The target is odorant binding protein C09 from Tenebrionidae.

Target sequence: MRASAVFLSSFIISIQAAAFNNPEDELRRSAACLEQSKVSSESIKNLQIGNFDDDERLKEYLFCVSKNAGYQDPAGHLQHEMIRLRFKGGRYSDDTINEVLQQCGHQKDTPQETAFQFMKCAYQNAFPRNYK

Starting nanobody, numbered sequentially along the chain: QVQLVESGGGLVQAGGSLRLSCAASGFTSSITKMRWYRQAPGKEREWVAAIDTGDGSTYYADSVKGRFTISRDNAKNTVYLQMNSLKPEDTAVYYCNVIAKDPSEGYEQYWGQGTQVTVSA

Predicted structure:
């Protein structure tokens, strides 16, 4: 129940909520992705601390979420301008958005792998806590 | 405990080269990414380059691609930025940044103090 749990929820909701402006619709769409993918509750729990299980069901879940947010089209192509728009709605700085797109915005062999690698990379770049 | 120490900054003429170093020490979490940022006078800090410590993949901002090279010494937890074909617009304080993964707390980032790079015309 640490910052990781809040962090994952915040990450997914942030990148989807800007598209729809309706938290209830976001939750419903996210629940539908859980049903479609059959992803395990353990894999979802691991996402909360940035652990992305190398599991096809998780990748399917993330592709479903990615399509809902407009990050990928149905064929799996990353939509860079939509990603920029969504991150801007999530109040990320232009520099953070540019960094994420430069580092993370690359097609992989499948739509599911593309979603997985994009989300894993974006998580790492968007949500580190500052330490001193 | 955790320390990031940059070095290698200085004054150089346009077209010249500098090599920045950042030595990371005192980490108990696993370092997953090492990055360089820079901040020019009157501007916001901007990302320059990154290296993934797992697979060694490197990434660059468009403004430095082809001129700068990020690399890492696996044995010493040290990241380097080789800067070639320097231009006056590269003048900035350059900051080292490290991302580490805590198994139970998530990702953490750390900043160095910065090293000045000045490129004269």
């Amino acid at each position: 129940m640490r910052a990781s749990a809040v962090f994952l929820s915040s990450f997914i909701i942030s990148i989807q909520a800007a598209a729809f402006n309706n938290p209830e619709d976001e939750l419903r769409r996210s629940a539908a992705c859980l049903e479609q993918s059959k992803v395990s509750s353990e894999s979802i729990k691991n996402l909360q601390i940035g652990n992305f299980d190398d599991d096809e069901r998780l990748k399917e879940y993330l592709f479903c979420v990615s399509k809902n947010a407009g990050y990928q089209d149905p064929a799996g192509h990353l939509q860079h301008e939509m990603i920029r728009l969504r991150f801007k709605g999530g109040r990320y700085s232009d520099d953070t958005i540019n960094e994420v797109l430069q580092q993370c915005g690359h097609q992989k062999d499948t739509p599911q792998e593309t979603a997985f690698q994009f989300m894993k990379c974006a998580y790492q770049n968007a949500f580190p806590r500052n330490y001193k | 405990q955790v320390q990031l120490v940059e070095s290698g900054g200085g004054l150089v003429q346009a077209g010249g080269s500098l090599r920045l170093s950042c030595a990371a020490s005192g980490f108990t979490s696993s370092i997953t990414k090492m990055r360089w940022y820079r901040q020019a006078p009157g501007k916001e800090r901007e990302w320059v380059a990154a290296i993934d410590t797992g697979d060694g993949s490197t990434y660059y901002a468009d403004s430095v691609k082809g001129r700068f090279t990020i690399s890492r010494d696996n044995a010493k937890n040290t990241v380097y930025l080789q800067m070639n074909s320097l231009k006056p617009e590269d003048t900035a304080v350059y900051y080292c940044n490290v991302i580490a993964k805590d198994p139970s707390e998530g990702y953490e980032q750390y900043w160095g103090q910065g090293t000045q790079v000045t490129v004269s015309a």

All structures and outcomes here are computed, so each verdict reflects a prediction rather than an experiment.

If the starting binder, our first reference, is edited by S104M/Y107K/Y110N, it is predicted to bind the target less strongly. In its CDR3 loop, Tyr107 lies against the target's Gly50, Tyr123, Gln124 and Pro128, Tyr110 rests on the target's Tyr131, and Ser104 only grazes the target's Ile49. The variant cannot be placed reliably, so its new contacts are unknown, but removing both aromatic rings plausibly costs packing surface.

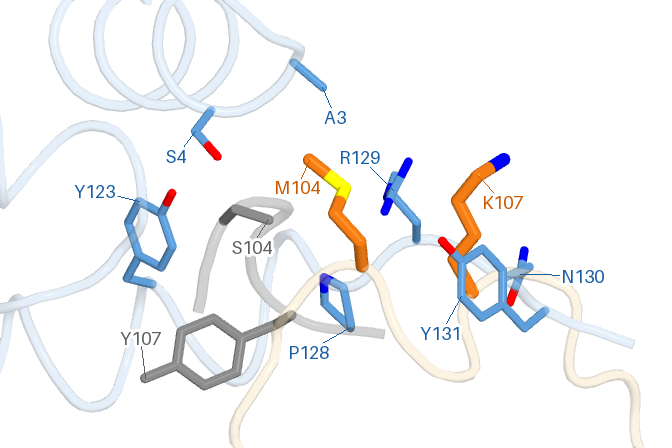
Y107K and S104M, overlaid on the reference pose near the target's Tyr123 and Pro128, with old side chains gray, new ones orange and target residues blue. Only one of the repeated predictions is pictured each time, with dashes for its possible hydrogen bonds; the description keeps to bonds found in a majority of the models.

Once R35K/A50S/E108Y is adopted, the binder is expected to bind about as before. Lys35 in CDR1 keeps arginine's salt bridge to the target's Glu99 and adds a hydrogen bond to its Asn125. Ser50 in CDR2 hydrogen bonds to the target's Gln103, which alanine hardly reached. In CDR3, Tyr108 trades glutamate's salt bridge with the target's Arg129 for a hydrogen bond and packing. Gains and losses may cancel, and the reference stays.

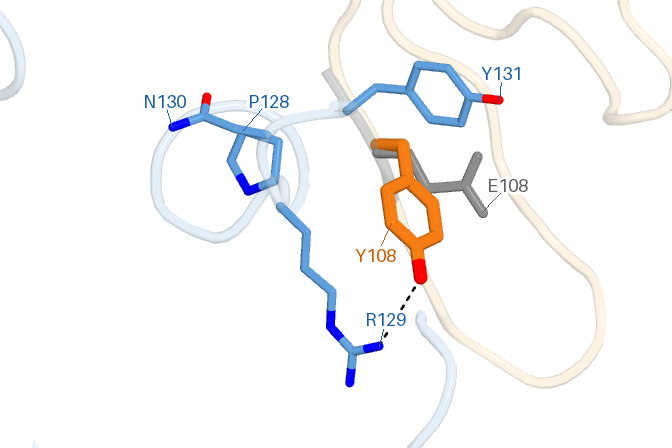
E108Y beside the target's Arg129 and Tyr131.

R35G/A50S/G106N makes the binder a worse predicted partner for the target, with no dependable pose. Glycine at 35 cannot form the salt bridge to the target's Glu99, which makes it a natural suspect. Ser50 was tolerated in the previous combination, but replacing the binder's flexible Gly106, near the target's Ile49, could also strain CDR3.

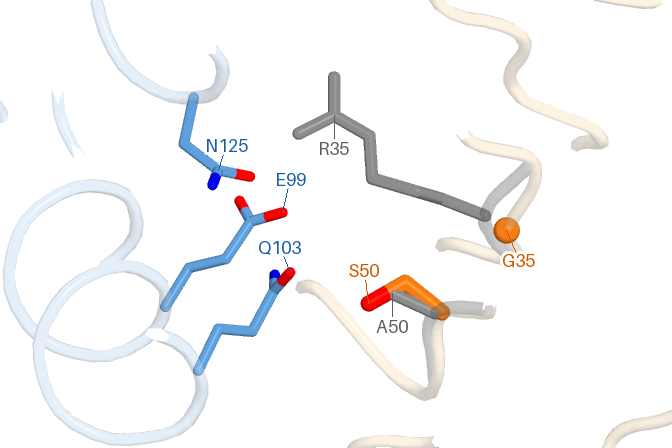
R35G and A50S, overlaid on the reference pose by the target's Glu99, Gln103 and Asn125.

With Y107S/E108Y/Q109Y, the binder is predicted to bind less strongly. In the reference, this stretch runs alongside the target's tail: Tyr107 and Gln109 pair their backbones with its Arg129, and Gln109 also hydrogen bonds to its Asn130 and Tyr131. The variant has no clear placement. Serine offers little of tyrosine's surface, and a bulky ring at 109 may disturb the pairing.

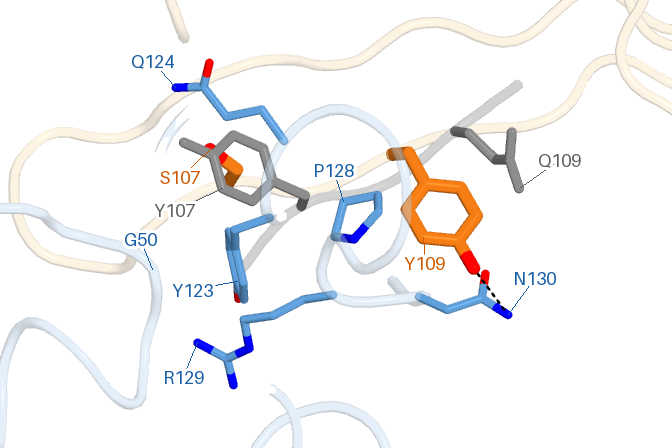
Q109Y and Y107S near the target's Tyr123, Pro128 and Asn130.

Adopting T32L/K33R/G106F loosens predicted binding. The binder's Thr32 and Lys33, both in CDR1, hydrogen bond to the target's Gln124 and Gln103 respectively. Leucine has no hydroxyl for the first bond, arginine changes the geometry of the second, and phenylalanine puts bulk where glycine had none. Without a trustworthy pose, these explanations cannot be separated.

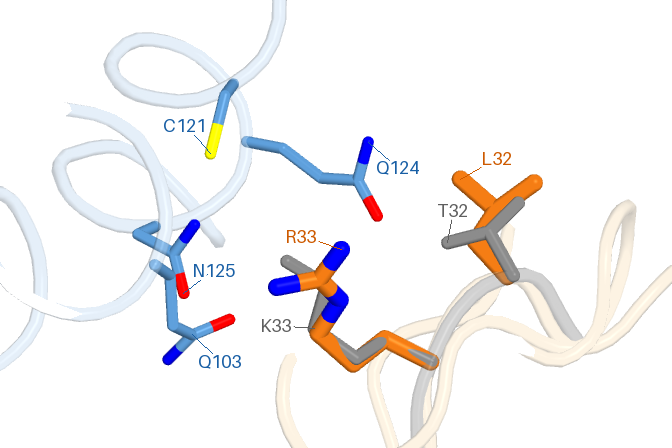
K33R and T32L, overlaid on the reference pose near the target's Gln103 and Gln124.

E105K/Y107F/E108Q leaves the binder worse in the prediction, and its position uncertain. The binder's Glu108 pairs with the target's Arg129, while Glu105 sits at the edge of that same residue. Removing both negative charges and adding a positive one may make this loop less welcome near arginine. Phe107 keeps the ring but lacks the hydroxyl, whose value is not isolated here.

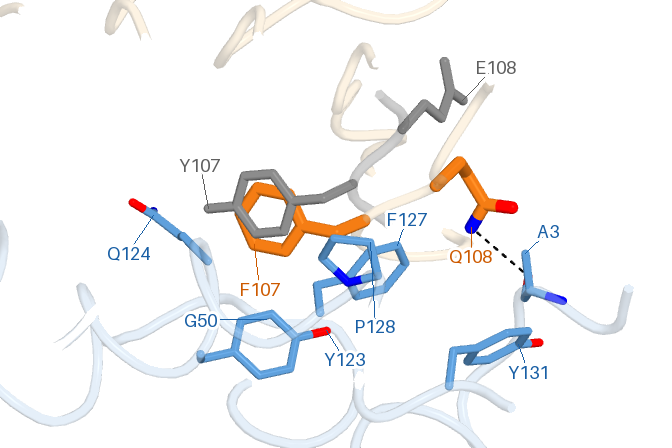
Y107F and E108Q near the target's Tyr123, Gln124 and Tyr131.

If the binder takes Y107N/Q109E/Y110L, it is expected to bind less strongly. The tyrosines that cover the target's Tyr123, Pro128 and Tyr131 give way to smaller side chains, and the amide of Gln109, beside the target's Asn130, becomes an acid. No convincing complex emerges. As in the first trial, lost aromatic packing is a reasonable inference.

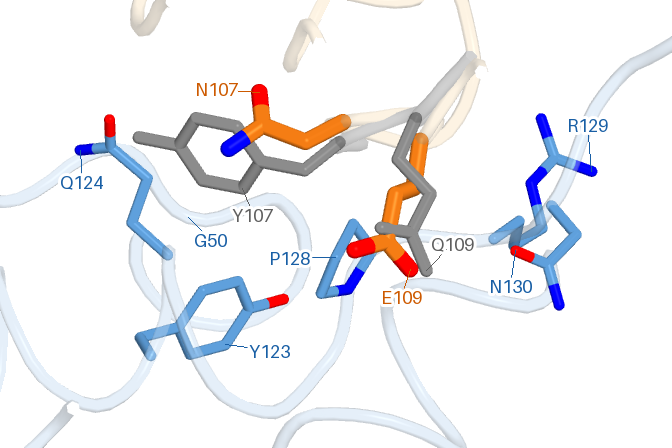
Y107N and Q109E, overlaid on the reference pose by the target's Tyr123, Pro128 and Asn130.

Once Y59L/K101E/E105Y is in place, modelled binding is looser. The binder's Lys101, in CDR3, hydrogen bonds to the target's Ile49 backbone and Asn51. Glutamate cannot donate hydrogen bonds as lysine does. Leucine also removes the flat CDR2 ring that rests on the target's Gln103, and Tyr105 adds bulk near its Arg129. The pose is unresolved, so any of these could contribute.

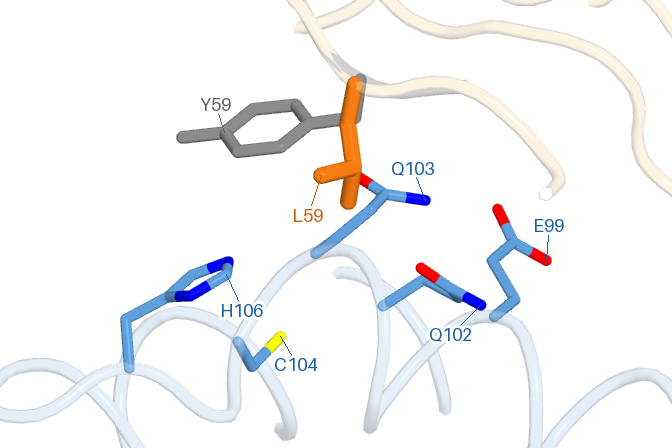
Y59L, overlaid on the reference pose near the target's Gln102, Gln103 and His106.

K33T/E105Y/E108D makes predicted binding worse, with no firm placement. Threonine is probably too short to repeat Lys33's bond to the target's Gln103. Aspartate keeps the charge at 108 but may fall short of the target's Arg129, and Tyr105 removes the other nearby acid.

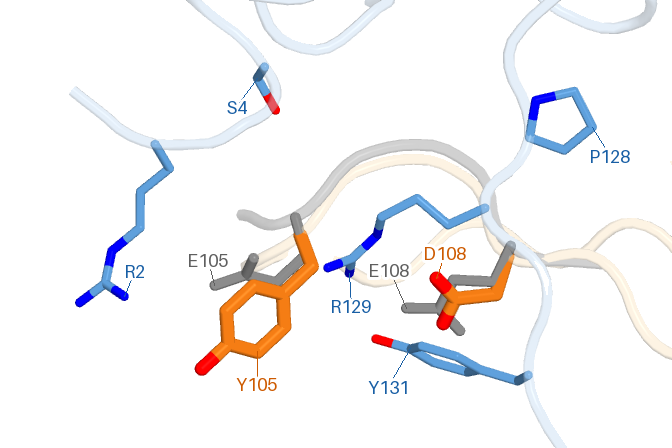
E108D and E105Y, overlaid on the reference pose near the target's Arg129 and Tyr131.

Edited by E105L/E108L/Q109P, the binder is predicted to hold the target less strongly. The leucines offer no charge to the target's Arg129. Proline lacks a backbone NH and restricts the chain, a likely poor fit where Gln109 pairs with the target's backbone. This remains inference, since the variant finds no reliable pose.

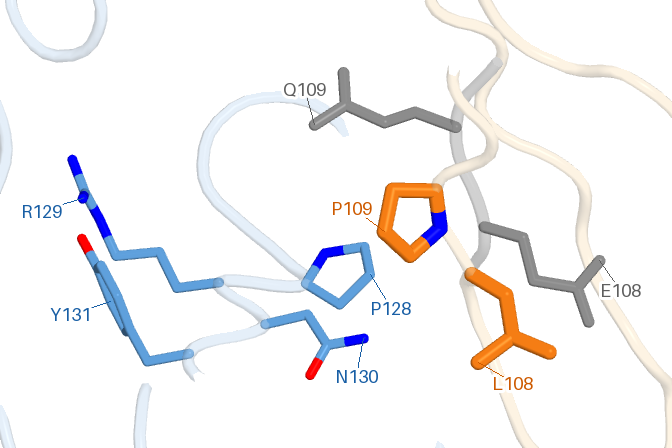
Q109P and E108L along the target's Pro128 to Tyr131.

With Y59D/K101Y/G106R adopted, the binder is expected to bind more loosely. Its contacts cannot be read with confidence, but the edits again remove the ring over the target's Gln103 and the lysine that reaches its Ile49 and Asn51. Arginine may also crowd the loop at the binder's Gly106.

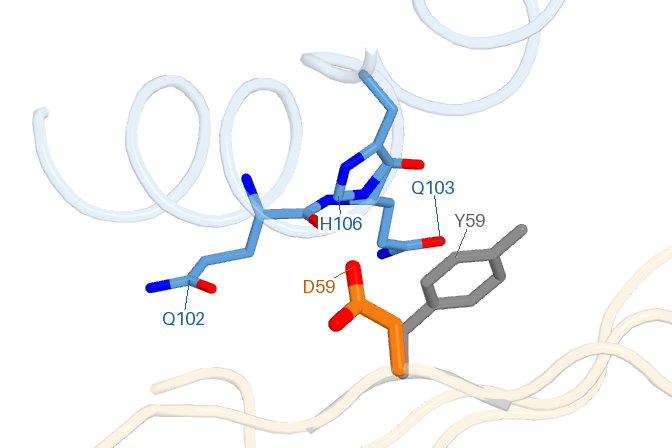
Y59D, overlaid on the reference pose beside the target's Gln102, Gln103 and His106.

T32N/Y59M/E105S makes the binder fare worse in the prediction. Asparagine could still hydrogen bond to the target's Gln124, methionine could still pack against its Gln103, and Glu105 contributes little contact. Yet no stable placement is found. The old contacts do not clearly explain this, though another ring has been lost at 59.

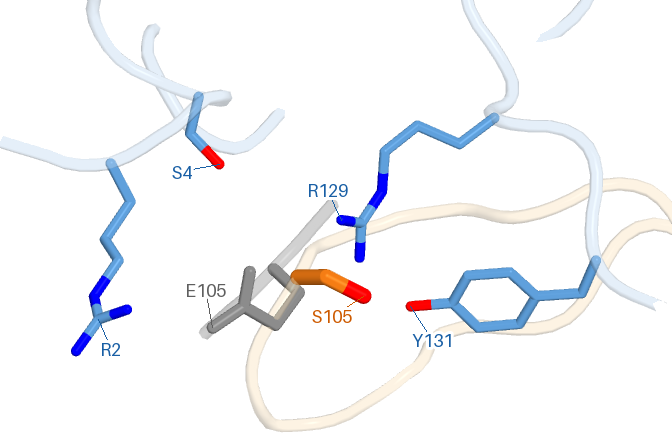
E105S, overlaid on the reference pose near the target's Arg129 and Tyr131.

If the edits are G106F/Y107F/E108Y, predicted binding is less strong and the pose is uncertain. Tyr108 was tolerated earlier beside the target's Arg129, so suspicion leans toward filling the binder's Gly106 or taking the hydroxyl from Tyr107, next to the target's Gly50 and Gln124. Simply adding rings to this loop does not appear to help.

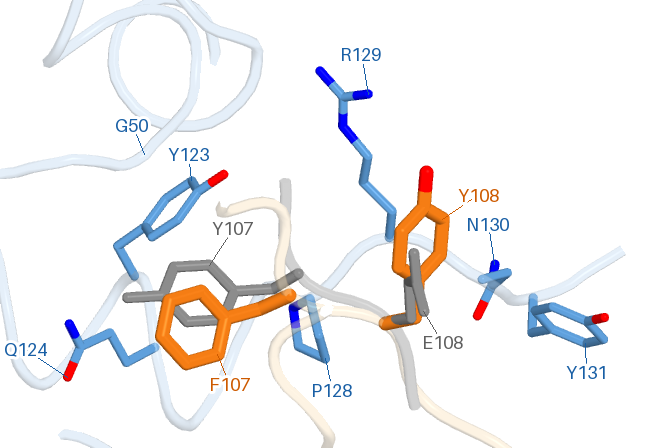
Y107F and E108Y near the target's Gly50, Gln124, Arg129 and Tyr131.

Once K33W/R35K/Y59F is adopted, the binder is predicted to bind far more tightly. Where Lys33 bonded to the target's Gln103, Trp33 spreads across its Gln103, Cys121, Gln124 and Asn125 and hydrogen bonds to Gln124. A broad ring with a polar NH suits this amide-rich helical surface. Lys35 again links the target's Glu99 and Asn125, while Phe59 keeps a ring on its Gln103 and also reaches its His106.

Elsewhere, the binder's Tyr37, Asp62 and Ile99 gain contacts with the target's Glu99, Gln102 and Asn125 respectively. Tryptophan is an appealing explanation, since Lys35 appeared earlier without a net gain, but no edit is isolated. All three carry forward as the new reference.

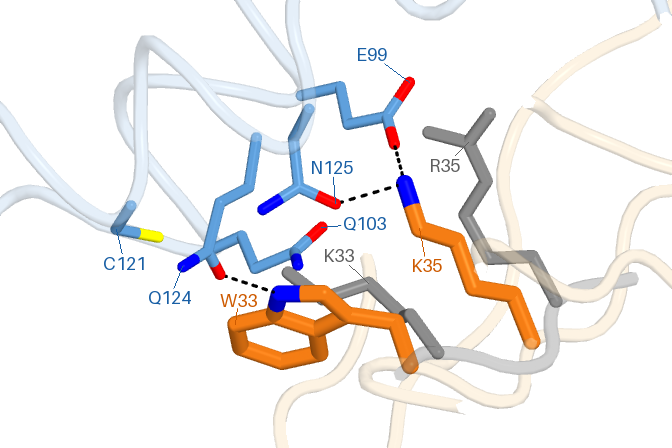
K33W and R35K among the target's Glu99, Gln103, Cys121, Gln124 and Asn125.

A50S/E105K/E108Y makes the binder a better predicted partner for the target. Ser50 keeps alanine's packing against the target's Gln103 and adds a hydrogen bond. Lys105 has no lasting contact. In this reference Glu108 only rests on the target's Tyr131, so Tyr108, which just brushes its Phe127, has no salt bridge to give up.

The binder's Ile99 shifts from the target's Asn125 to Phe127, where Gln109 joins it. Its Asp62 loses a backbone hydrogen bond with the target's Gln102, and Tyr107 loses a bond to the target's Gly50. A50S and E108Y were part of a neutral trial before, so their value may depend on their neighbours. All three edits enter the reference.

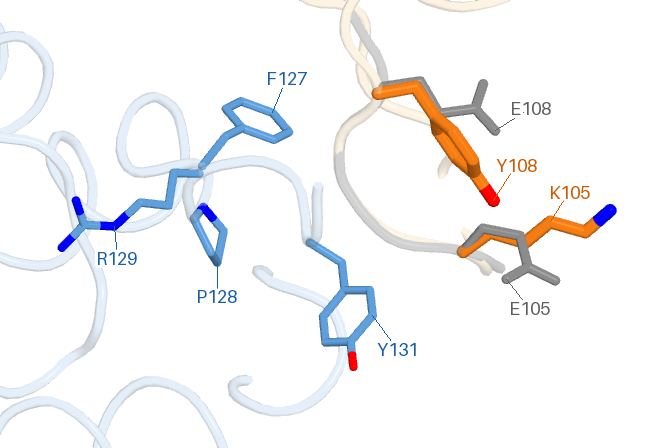
E108Y and E105K near the target's Phe127, Arg129 and Tyr131.

If this binder is edited by K35R/S50Y/Y107L, it is expected to bind far less strongly, and no credible pose remains. Arginine served at 35 in the starting design, though without lysine's bond to the target's Asn125. Tyrosine at 50 may be too large for the spot against the target's Gln103. Leucine at 107 gives up both the ring against its Gly50 and Tyr123 and a hydrogen bond to its Gln124.

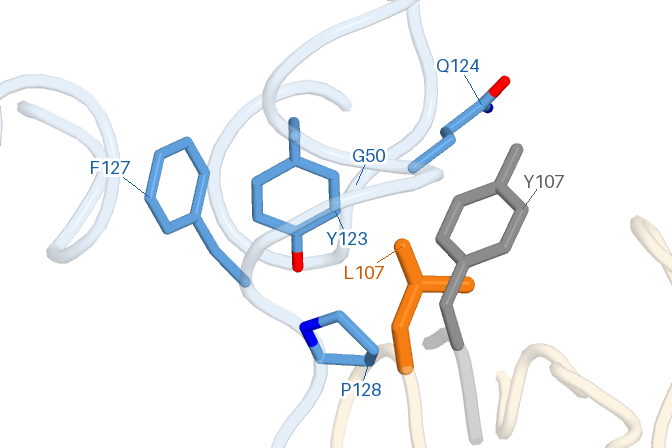
Y107L near the target's Gly50, Tyr123 and Gln124.

Once W33Y/S50Y/K101T is adopted, predicted binding is far looser, again without a dependable placement. Tyrosine may not match Trp33's coverage of the target's Cys121, Gln124 and Asn125, and threonine lacks Lys101's reach toward its Ile49 and Asn51. Tyr50 is shared with the previous trial, which fits crowding at the target's Gln103 without proving it.

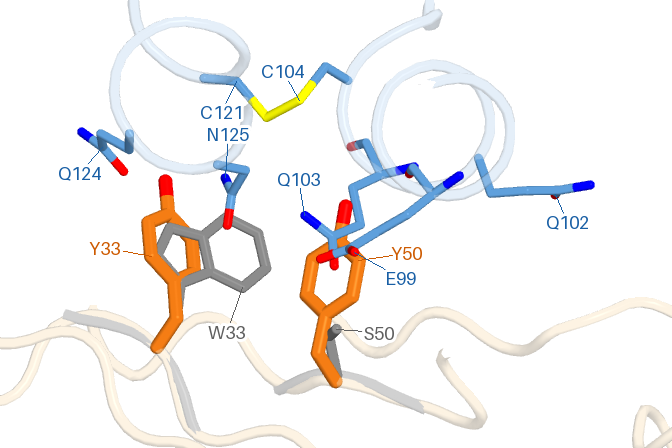
W33Y and S50Y, overlaid on the reference pose near the target's Gln103, Cys121 and Gln124.

The best design overall carries K33W/R35K/A50S/Y59F/E105K/E108Y. It is predicted to bind far better than the start, with a moderately confident interface.

Final sequence: QVQLVESGGGLVQAGGSLRLSCAASGFTSSITWMKWYRQAPGKEREWVASIDTGDGSTFYADSVKGRFTISRDNAKNTVYLQMNSLKPEDTAVYYCNVIAKDPSKGYYQYWGQGTQVTVSA

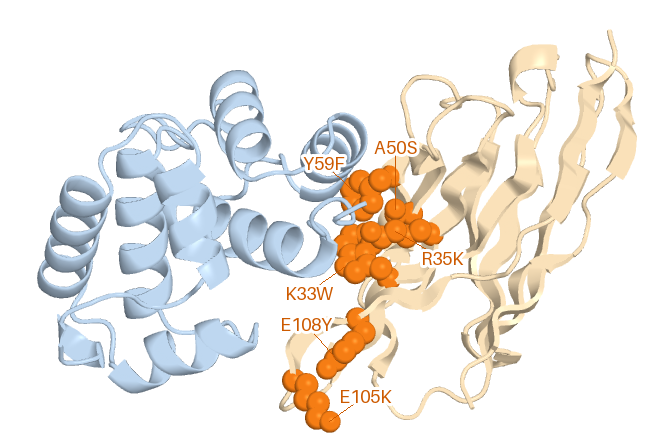
The final complex, with the target pale blue, the binder pale orange and side chains that differ from the start as orange spheres.

The predictions favor a binder that covers the target's helical surface around Glu99, Gln103, Gln124 and Asn125 with rings and well-placed hydrogen bonds. That means tryptophan at binder position 33, a positive charge at 35 facing the target's Glu99, and a small residue at 50 and an aromatic one at 59 against its Gln103. The framework helps too: Tyr37 and Trp47 meet the target's Glu99, while Asp62 and Lys65 bond to its Gln102. In CDR3, the predictions favor keeping Lys101 for the target's Ile49 and Asn51, Tyr107 for its Gly50, Tyr123 and Gln124, and Ile99 and Gln109 against its Phe127. Acids at 105 and 108 appear dispensable.

They disfavor losing the charge at 35, adding bulk at 50, removing the ring at 59, or replacing the binder's Lys101, Gly106, Tyr107 or Gln109. Because every trial combines edits, these preferences are patterns across variants rather than proven effects of single residues.